# Substitutions in an antibody Fv against a Bacillaceae carrier domain-containing protein

The target is a carrier domain-containing protein from Bacillaceae.

Target sequence: MTFDQFRQLIADISHAPIEAIQEHSSFRDDIGIDSLQMVNLLVAVAEKTGVSLGNLTDSDDYVSPGNLYYALFGGN

Starting Fv, with heavy and light chains each numbered sequentially: VH: QVQLVESGGNVVQPGRSLRLSCTASGFTFGFNLFHWVRQAPDKGLEWVAIIRNNGFLIFYADSVKGRFTISRDNSKDTLYLQMNSLRAEDTAVYYCAKSDPYRGLGPSMDVWGQGTTVTVSS VL: DIQMTQSPSTLSASVGDRVTITCRASQSVDDYFAWYQQKPGKAPKLLIYKASSLLSGVPSRFSGSGSGTEFTLTISGLQPDDFATYYCQQLYSSATFGQGTKVEIK

The two are predicted to dock like this:
């Protein structure tokens, strides 16, 4: 999954405009994702890619799309 | 066998506090989502709060925000609901429930406890 | 919060009937949607997840359909065991439930 595909998935889940979804955007303050929407995003990513969610052990992973993308795919 | 057991329900006066517990048995209290859901007498279900098993992703219904705190103790496989400033409208059976988002069910609540009863009356 | 409006509030039906329960959301919840059954004095039981997926062990006479703002639960060939209250729930944001539909055996 590319970062642009990931951004589109965040837009689909959050109903936020794609322009608000940038590498350093805050999930909470810029995009407006709540905890249940975050769960739904993580489930959708795992269903599409088979990536493990077990590595999401740091609160910083949930701050921005860049952080989350790296935590999910960056250790390959 | 997977089971959730609530405890701590009681009769209390308005303005008082109460702490509910939910103990998991038959599985580890590992990587799951936990919810509190309540049901007032002769009424429908009302979602109250969610927590991810690692303590992140906490969220509350507006009706309890600022008064209730969800938390957990991994060493005891136990979920808590601290209820402060209780009101008559908090009178309900309180259920804990579990979701397993990795098994394709998403946040749907597939395991429920039997409930514990909270009565707030003067 | 997203309001979930269930209809009807109560319905009476006979064994063998086809029963349909409707739930409407105040905004799109996509397919983040579930149906539950609750019998008197018991905890709720999950029937349908992701709007239309039947949980393993639930009888095939139960089916769910819909997406976005309008959802239905259908019971084809109502059985005595199906006397219960049914709740819809959106799982998009804040996890709100509908008010419930009580199914009474006529």
């Amino acid at each position: 999954m590319t970062f642009d595909q990931f951004r589109q998935l965040i837009a689909d889940i959050s109903h936020a405009p794609i322009e608000a979804i940038q590498e350093h955007s805050s999930f909470r303050d810029d995009i407006g994702i709540d905890s249940l929407q975050m769960v739904n995003l993580l489930v959708a990513v795992a269903e599409k890619t088979g990536v493990s969610l077990g590595n999401l052990t740091d609160s910083d992973d949930y701050v921005s799309p860049g952080n989350l993308y790296y935590a999910l795919f960056g250790g390959n | 066998q997977v089971q959730l057991v609530e405890s701590g329900g009681n009769v209390v006066q308005p303005g008082r506090s109460l702490r509910l517990s939910c103990t998991a048995s038959g599985f580890t209290f590992g990587f799951n989502l936990f919810h509190w859901v309540r049901q007032a007498p002769d009424k429908g279900l009302e979602w109250v709060a969610i927590i991810r098993n690692n303590g992140f992703l906490i969220f509350y219904a507006d009706s309890v925000k600022g008064r209730f705190t969800i938390s957990r103790d991994n060493s005891k496989d136990t979920l808590y609901l601290q209820m402060n400033s209780l009101r008559a409208e908090d009178t309900a059976v309180y259920y804990c429930a579990k979701s397993d988002p990795y098994r394709g069910l998403g946040p749907s609540m597939d395991v429920w406890g039997q409930g514990t009863t909270v009565t707030v009356s003067s | 919060d997203i309001q979930m409006t269930q209809s009807p509030s109560t319905l009476s039906a006979s064994v063998g009937d086809r029963v349909t329960i409707t739930c409407r959301a105040s905004q799109s919840v996509d397919d983040y949607f579930a149906w539950y059954q609750q019998k008197p004095g018991k905890a709720p039981k999950l029937l349908i997840y992701k709007a239309s997926s039947l949980l393993s062990g639930v009888p095939s006479r139960f089916s769910g359909s819909g997406s976005g703002t309008e959802f239905t639960l259908t019971i084809s060939g109502l059985q005595p065991d199906d006397f219960a209250t049914y709740y819809c729930q959106q799982l998009y944001s804040s996890a709100t439930f509908g008010q419930g539909t009580k199914v009474e055996i006529k």

Every statement about binding rests on a computed assessment of a modelled structure, and neither structures nor outcomes are measured.

## 1. Heavy L57R

The first design changes heavy Leu57, which rests against target Met38 from CDR-H2, to arginine. Predicted affinity is far lower than for the starting Fv, which remains the template, the best design so far and the basis for the next. No reliable binding pose emerges. A plausible reason is that a charged group is poorly accommodated beside the nonpolar methionine.

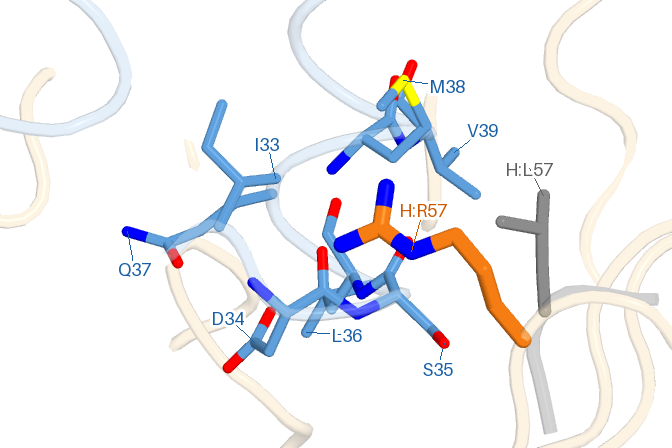
Heavy L57R overlaid on the template's pose, with the old side chain in gray, the new one in orange and target Ile33 to Val39 in blue. Only one of the repeated predictions is pictured each time, with dashes for its possible hydrogen bonds; the text follows the consensus of the predictions, so the two can differ.

## 2. Heavy Y102R

Heavy Tyr102 in CDR-H3, in contact with target Leu53, becomes arginine. Predicted affinity is essentially unchanged, and the template is kept. The arginine finds no stable partner, and heavy Phe31 also loses touch with target Leu53, suggesting that these contacts contribute little.

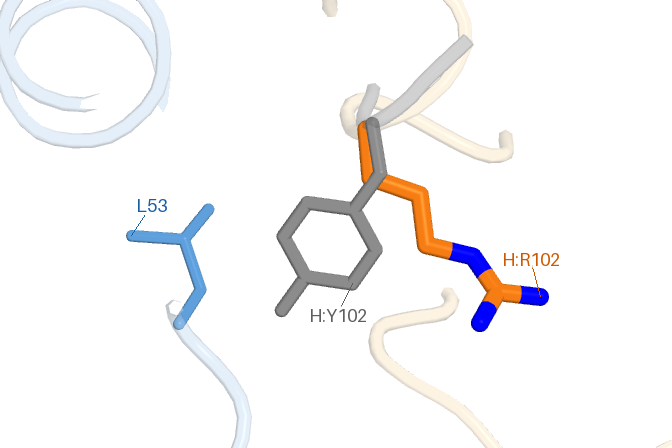
Heavy Y102R beside target Leu53.

## 3. Light S28Q and D30M

Two CDR-L1 residues change: light Ser28, which grazes target His15, and light Asp30, which hydrogen bonds to it. The pair is predicted to diminish binding and is not retained. Light Gln28 stays peripheral, while light Met30 lies against the histidine without a hydrogen bond. Losing that bond may be the cost, although several heavy-chain contacts also rearrange.

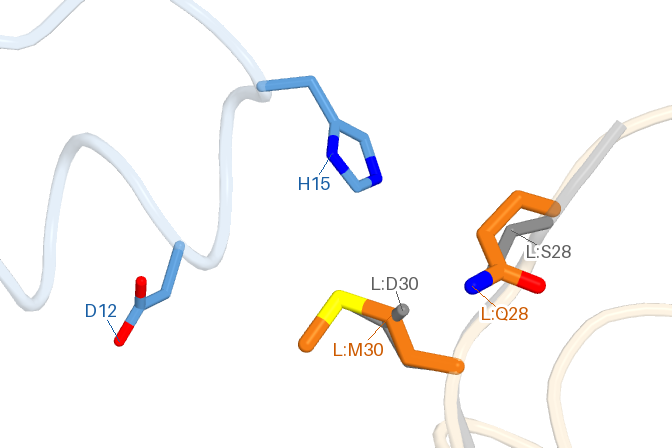
Light S28Q and D30M with target Asp12 and His15.

## 4. Light Y32N

Asparagine replaces light Tyr32, a CDR-L1 residue lying against target Asn40. Predicted affinity decreases, so the tyrosine stays. Light Asn32 forms a hydrogen bond to target Asn40, but the salt bridge between light Lys50 and target Glu47 disappears. The new polar contact apparently cannot make up for the broad surface of the ring.

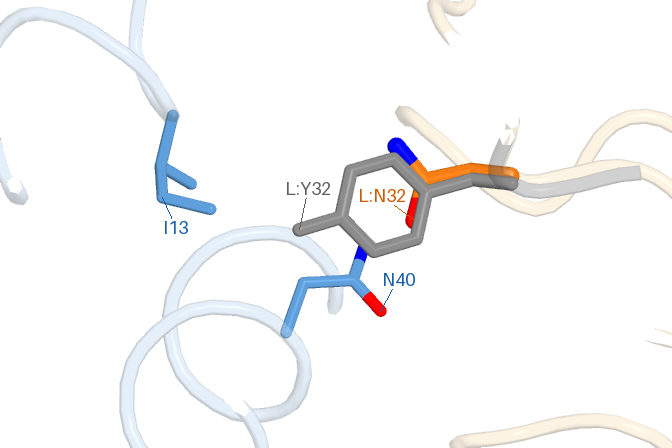
Light Y32N with target Ile13 and Asn40.

## 5. Light S93Y

Light Ser93 in CDR-L3 hydrogen bonds to target Asp34 and is here exchanged for tyrosine. The substitution is expected to hurt and is dropped. The ring meets target Asp34 and Gln37 without preserving the bond. Light Tyr92 also loses its bond to the target Ser14 backbone, and heavy Tyr102 leaves target Leu53. A bulky residue here may disturb the seating of the neighbouring tyrosine.

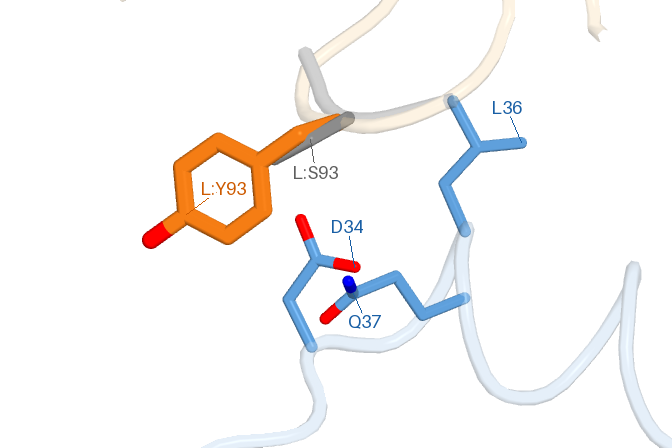
Light S93Y with target Asp34, Leu36 and Gln37.

## 6. Heavy L33I and I58N

This design alters heavy Leu33 in CDR-H1, which contacts target Val39, and heavy Ile58 in CDR-H2, which only brushes target Ser35. Predicted affinity is lower, and neither substitution is kept. Heavy Ile33 still meets target Val39, whereas heavy Asn58 has no persistent contact. Heavy Arg52 trades its bond to the target Leu56 backbone for contact with Val39. These shifts do not identify a single cause.

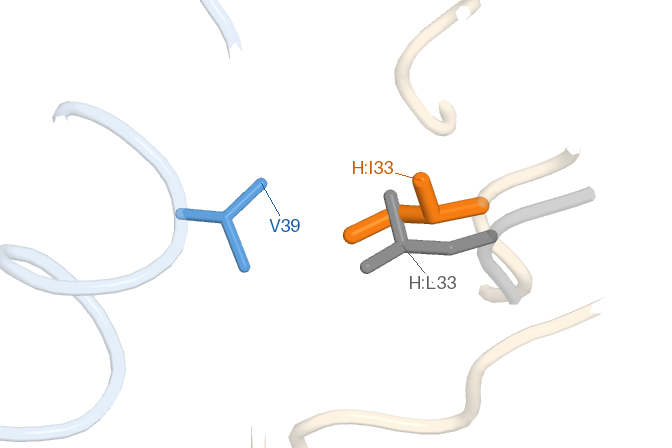
Heavy L33I beside target Val39.

## 7. Heavy F56I

Heavy Phe56 in CDR-H2, which covers target Thr57 and Ser59, becomes isoleucine. Binding is predicted to stay about the same, and the template is unchanged. The isoleucine touches target Asp58, Ser59 and Tyr62, so an aliphatic side chain appears able to stand in for the ring.

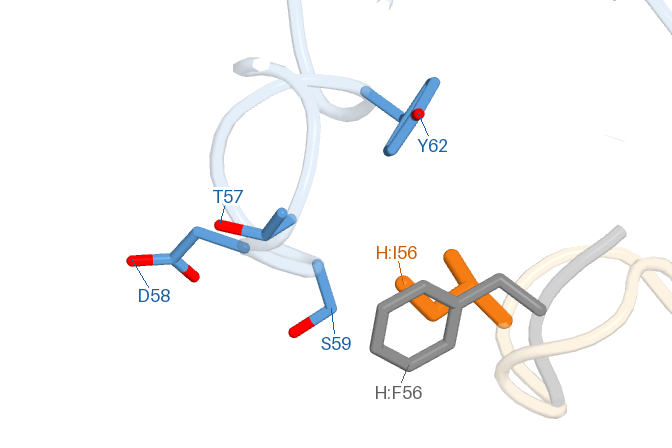
Heavy F56I with target Thr57, Asp58, Ser59 and Tyr62.

## 8. Heavy F56L and Y102M

Leucine replaces heavy Phe56, next to target Thr57 and Ser59, and methionine replaces heavy Tyr102, next to target Leu53. Together they are predicted to boost binding, and this design becomes the template. Both positions keep their partners, while heavy Leu56 adds target Tyr62 and heavy Met102 adds target Ala46. Flexible nonpolar side chains may follow these surfaces more closely than rings do, but their separate contributions are unknown.

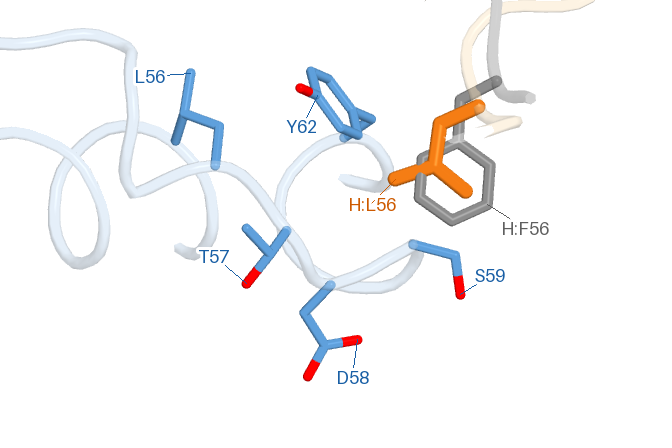
Heavy F56L with target Leu56 to Ser59 and Tyr62.

## 9. Heavy P101R

Arginine takes the place of heavy Pro101, a CDR-H3 residue set against target Val39. Predicted affinity decreases sharply, and the proline is retained. The complex cannot be modelled with confidence. A long, charged side chain probably fits badly on this hydrophobic stretch of helix, and removing proline may also loosen the loop.

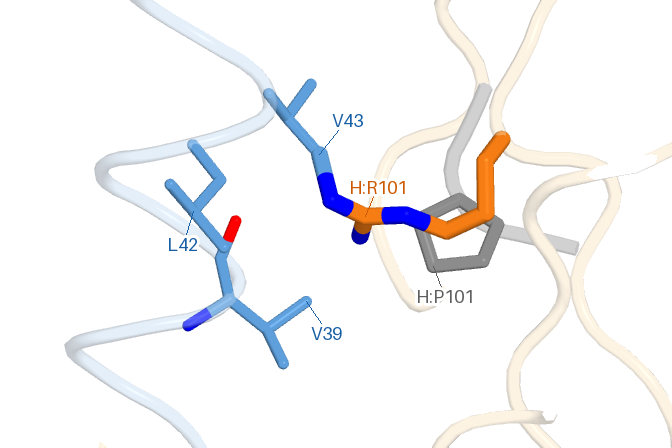
Heavy P101R with target Val39, Leu42 and Val43.

## 10. Light Y32M

Light Tyr32, still against target Asn40, is changed to methionine. This is predicted to diminish binding, leaving the template as it is. Methionine touches the same residue, so the contacts alone do not explain the result. Taken with design 4, it suggests a preference for a flat aromatic surface here.

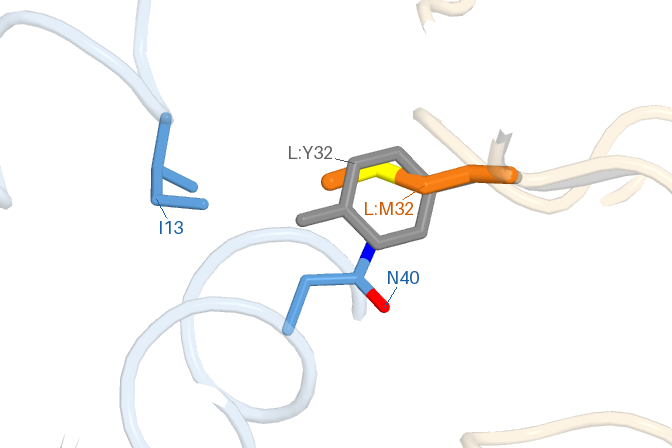
Light Y32M with target Ile13 and Asn40.

## 11. Light D30G

Glycine removes the side chain of light Asp30, the hydrogen-bond partner of target His15. Predicted affinity is lower, and the aspartate stays. Light Gly30 makes no lasting contact, and light Tyr92 shifts its packing from target His15 to Ile13. This single substitution supports a role for the bond between aspartate and histidine, though added loop flexibility could contribute.

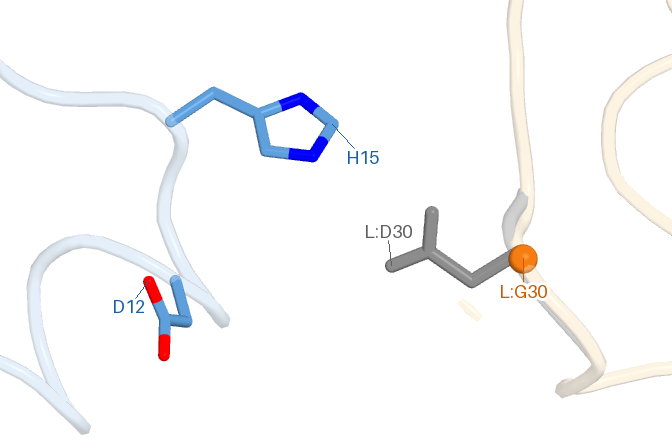
Light D30G with target Asp12 and His15.

## 12. Light D30K and L91A

Light Asp30, bonded to target His15, becomes lysine, and light Leu91 in CDR-L3, whose backbone bonds to target Asn40, becomes alanine. The combination is expected to hurt greatly and is discarded. Light Lys30 bonds to the target Asp12 backbone instead, and light Ala91 keeps the backbone bond. Light Tyr92 gains a backbone bond to target Asn40 but loses its bonds to Ser14 and Gln37. Disruption of this polar network is a likely cause, and either substitution could contribute.

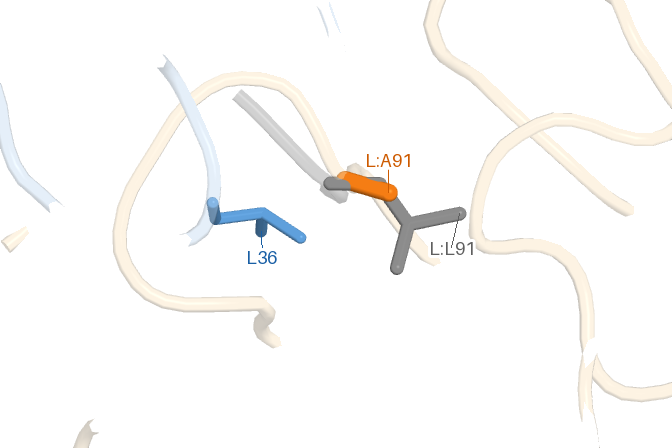
Light L91A beside target Leu36.

## 13. Light D30Y and Y92R

Tyrosine replaces light Asp30, the partner of target His15, and arginine replaces light Tyr92. In the template, Tyr92 bonds to the backbone of target Ile13 and Ser14, and both touches and bonds to His15 and Gln37. Predicted affinity is much lower, so the template stands. Light Tyr30 scarcely reaches the histidine. Light Arg92 holds on to it and adds a backbone bond to target Asn40, but loses the other partners. Arginine seems unable to reproduce the tyrosine's fit, although its effect is not isolated.

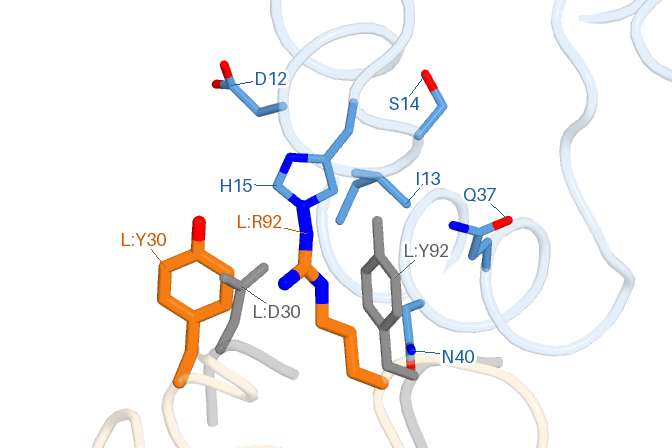
Light D30Y and Y92R with target Asp12 to His15, Gln37 and Asn40.

## 14. Heavy R52F

Heavy Arg52 in CDR-H2 hydrogen bonds to target Tyr62 and the target Leu56 backbone, and is replaced by phenylalanine. Predicted affinity increases, and R52F joins the template. The ring gives up both bonds and settles against target Val39. Elsewhere, light Tyr92 gains contact with target Ile13, and heavy Phe31 loses target Leu42. Covering nonpolar surface is probably worth more here than hydrogen bonds that require partly burying a charge.

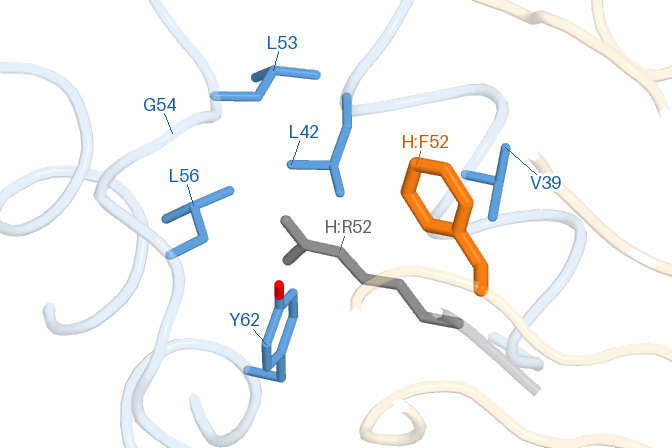
Heavy R52F with target Val39, Leu42, Leu56 and Tyr62.

## 15. Heavy F31V and light Y32S

Two aromatic residues are made smaller: heavy Phe31 in CDR-H1, which contacts target Leu53 and Gly54, and light Tyr32, which contacts target Ile13 and Asn40. The pair is predicted to diminish binding and is not carried forward. Heavy Val31 has no regular partner, and light Ser32 only skims target Asn40. Loss of the light-chain ring would fit designs 4 and 10, but a contribution from heavy F31V cannot be excluded.

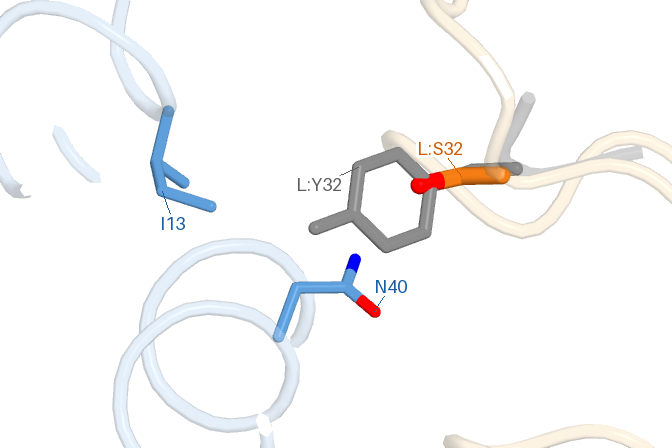
Light Y32S with target Ile13 and Asn40.

## 16. Heavy I58M and light Y92H

Heavy Ile58, now bonded through its backbone to target Ser35, becomes methionine. Light Tyr92, which engages target Ile13, Ser14, His15 and Gln37, becomes histidine. Predicted affinity decreases, and the template is kept. Heavy Met58 disengages, and heavy Leu56 loses target Tyr62. Light His92 retains only contact with target His15 and a bond to Gln37. Histidine may be too short to reach the target backbone, though the two effects cannot be separated.

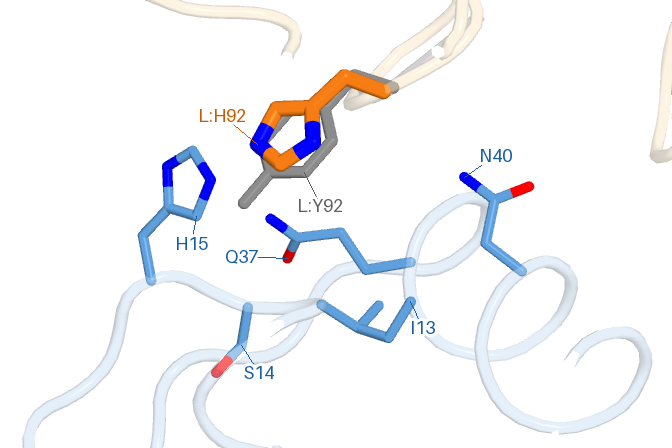
Light Y92H with target Ile13 to His15, Gln37 and Asn40.

## 17. Heavy P107G and light K50R

Glycine replaces heavy Pro107 in CDR-H3, which leans on target Leu36, and arginine replaces light Lys50 in CDR-L2, which forms a salt bridge with target Glu47. These substitutions are expected to hurt severely and are set aside. Neither new residue maintains a target contact, even though arginine preserves the charge. A more mobile CDR-H3, the missing salt bridge, or both could be responsible.

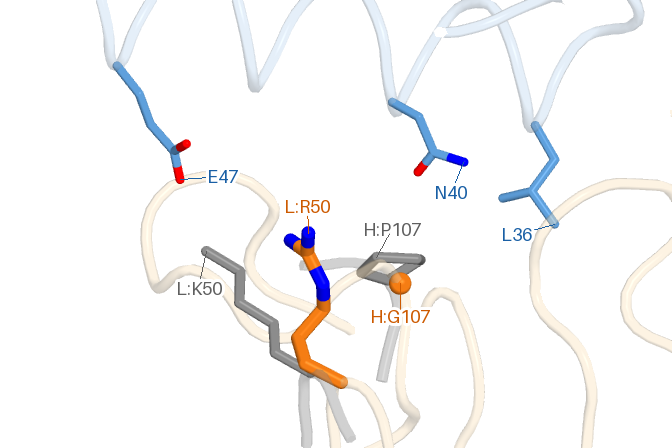
Heavy P107G and light K50R with target Leu36, Asn40 and Glu47.

## 18. Heavy F31E and light S93T

Heavy Phe31, against target Leu53 and Gly54, becomes glutamate, while light Ser93, bonded to target Asp34, becomes threonine. Predicted affinity is higher, and both substitutions enter the template. Heavy Glu31 has no stable contact. Light Thr93 gives up the bond to target Asp34 but touches Gln37, and new backbone-to-backbone bonds link light Thr93 to target Leu36 and light Tyr92 to target Gln37. Heavy Ile58 and Pro107 lose their contacts with target Ser35 and Leu36, respectively. Closer seating of CDR-L3 may outweigh these losses, but neither substitution is tested alone.

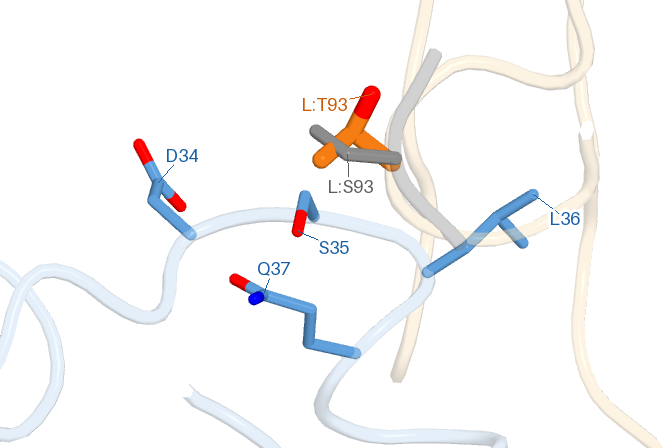
Light S93T with target Asp34 to Gln37.

## Final design and target preferences

Design 18 is the best overall, carrying heavy F31E, R52F, F56L and Y102M and light S93T. Its predicted affinity is far higher than that of the starting Fv, and its interface is modelled with confidence.

Final sequence: VH: QVQLVESGGNVVQPGRSLRLSCTASGFTFGENLFHWVRQAPDKGLEWVAIIFNNGLLIFYADSVKGRFTISRDNSKDTLYLQMNSLRAEDTAVYYCAKSDPMRGLGPSMDVWGQGTTVTVSS VL: DIQMTQSPSTLSASVGDRVTITCRASQSVDDYFAWYQQKPGKAPKLLIYKASSLLSGVPSRFSGSGSGTEFTLTISGLQPDDFATYYCQQLYTSATFGQGTKVEIK

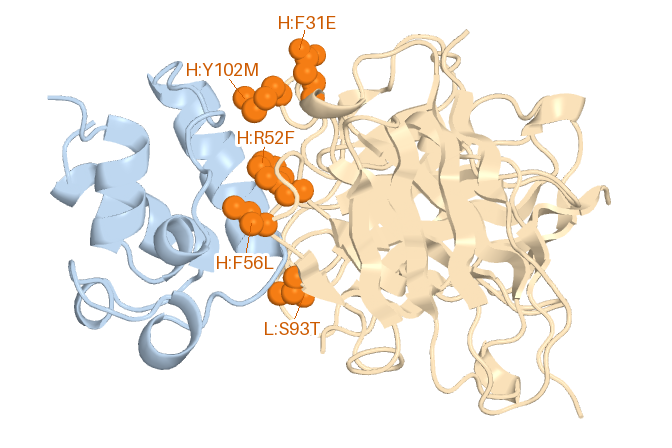
The whole final complex, with the target in pale blue, the Fv in pale orange and side chains that differ from the start as orange spheres.

On the heavy chain, the predictions favor a largely nonpolar face centred on CDR-H2. Heavy Ile50 meets target Leu36, heavy Phe52 covers target Val39 and Leu42, and heavy Leu56 and Leu57 share target Tyr62, with Leu57 also reaching target Met38. Heavy Phe59 lies on target Asp34 and Ser35, and heavy Met102 on target Ala46. Neutral heavy Asn54 supplies the hydrogen bonds once made by Arg52. Aromatic rings appear dispensable at heavy positions 31, 56 and 102.

On the light chain, they favor a precise polar fit around target His15, Gln37 and Asn40: aspartate at light position 30, tyrosines at 32 and 92, and a small residue such as threonine at 93, with the CDR-L3 backbone close enough to hydrogen bond. They argue against arginine at heavy positions 52, 57 and 101, loss of the ring at light 32, and bulk at light 93. On the evidence of paired substitutions only, heavy Pro107 and light Lys50, Leu91 and Tyr92 are also best left in place.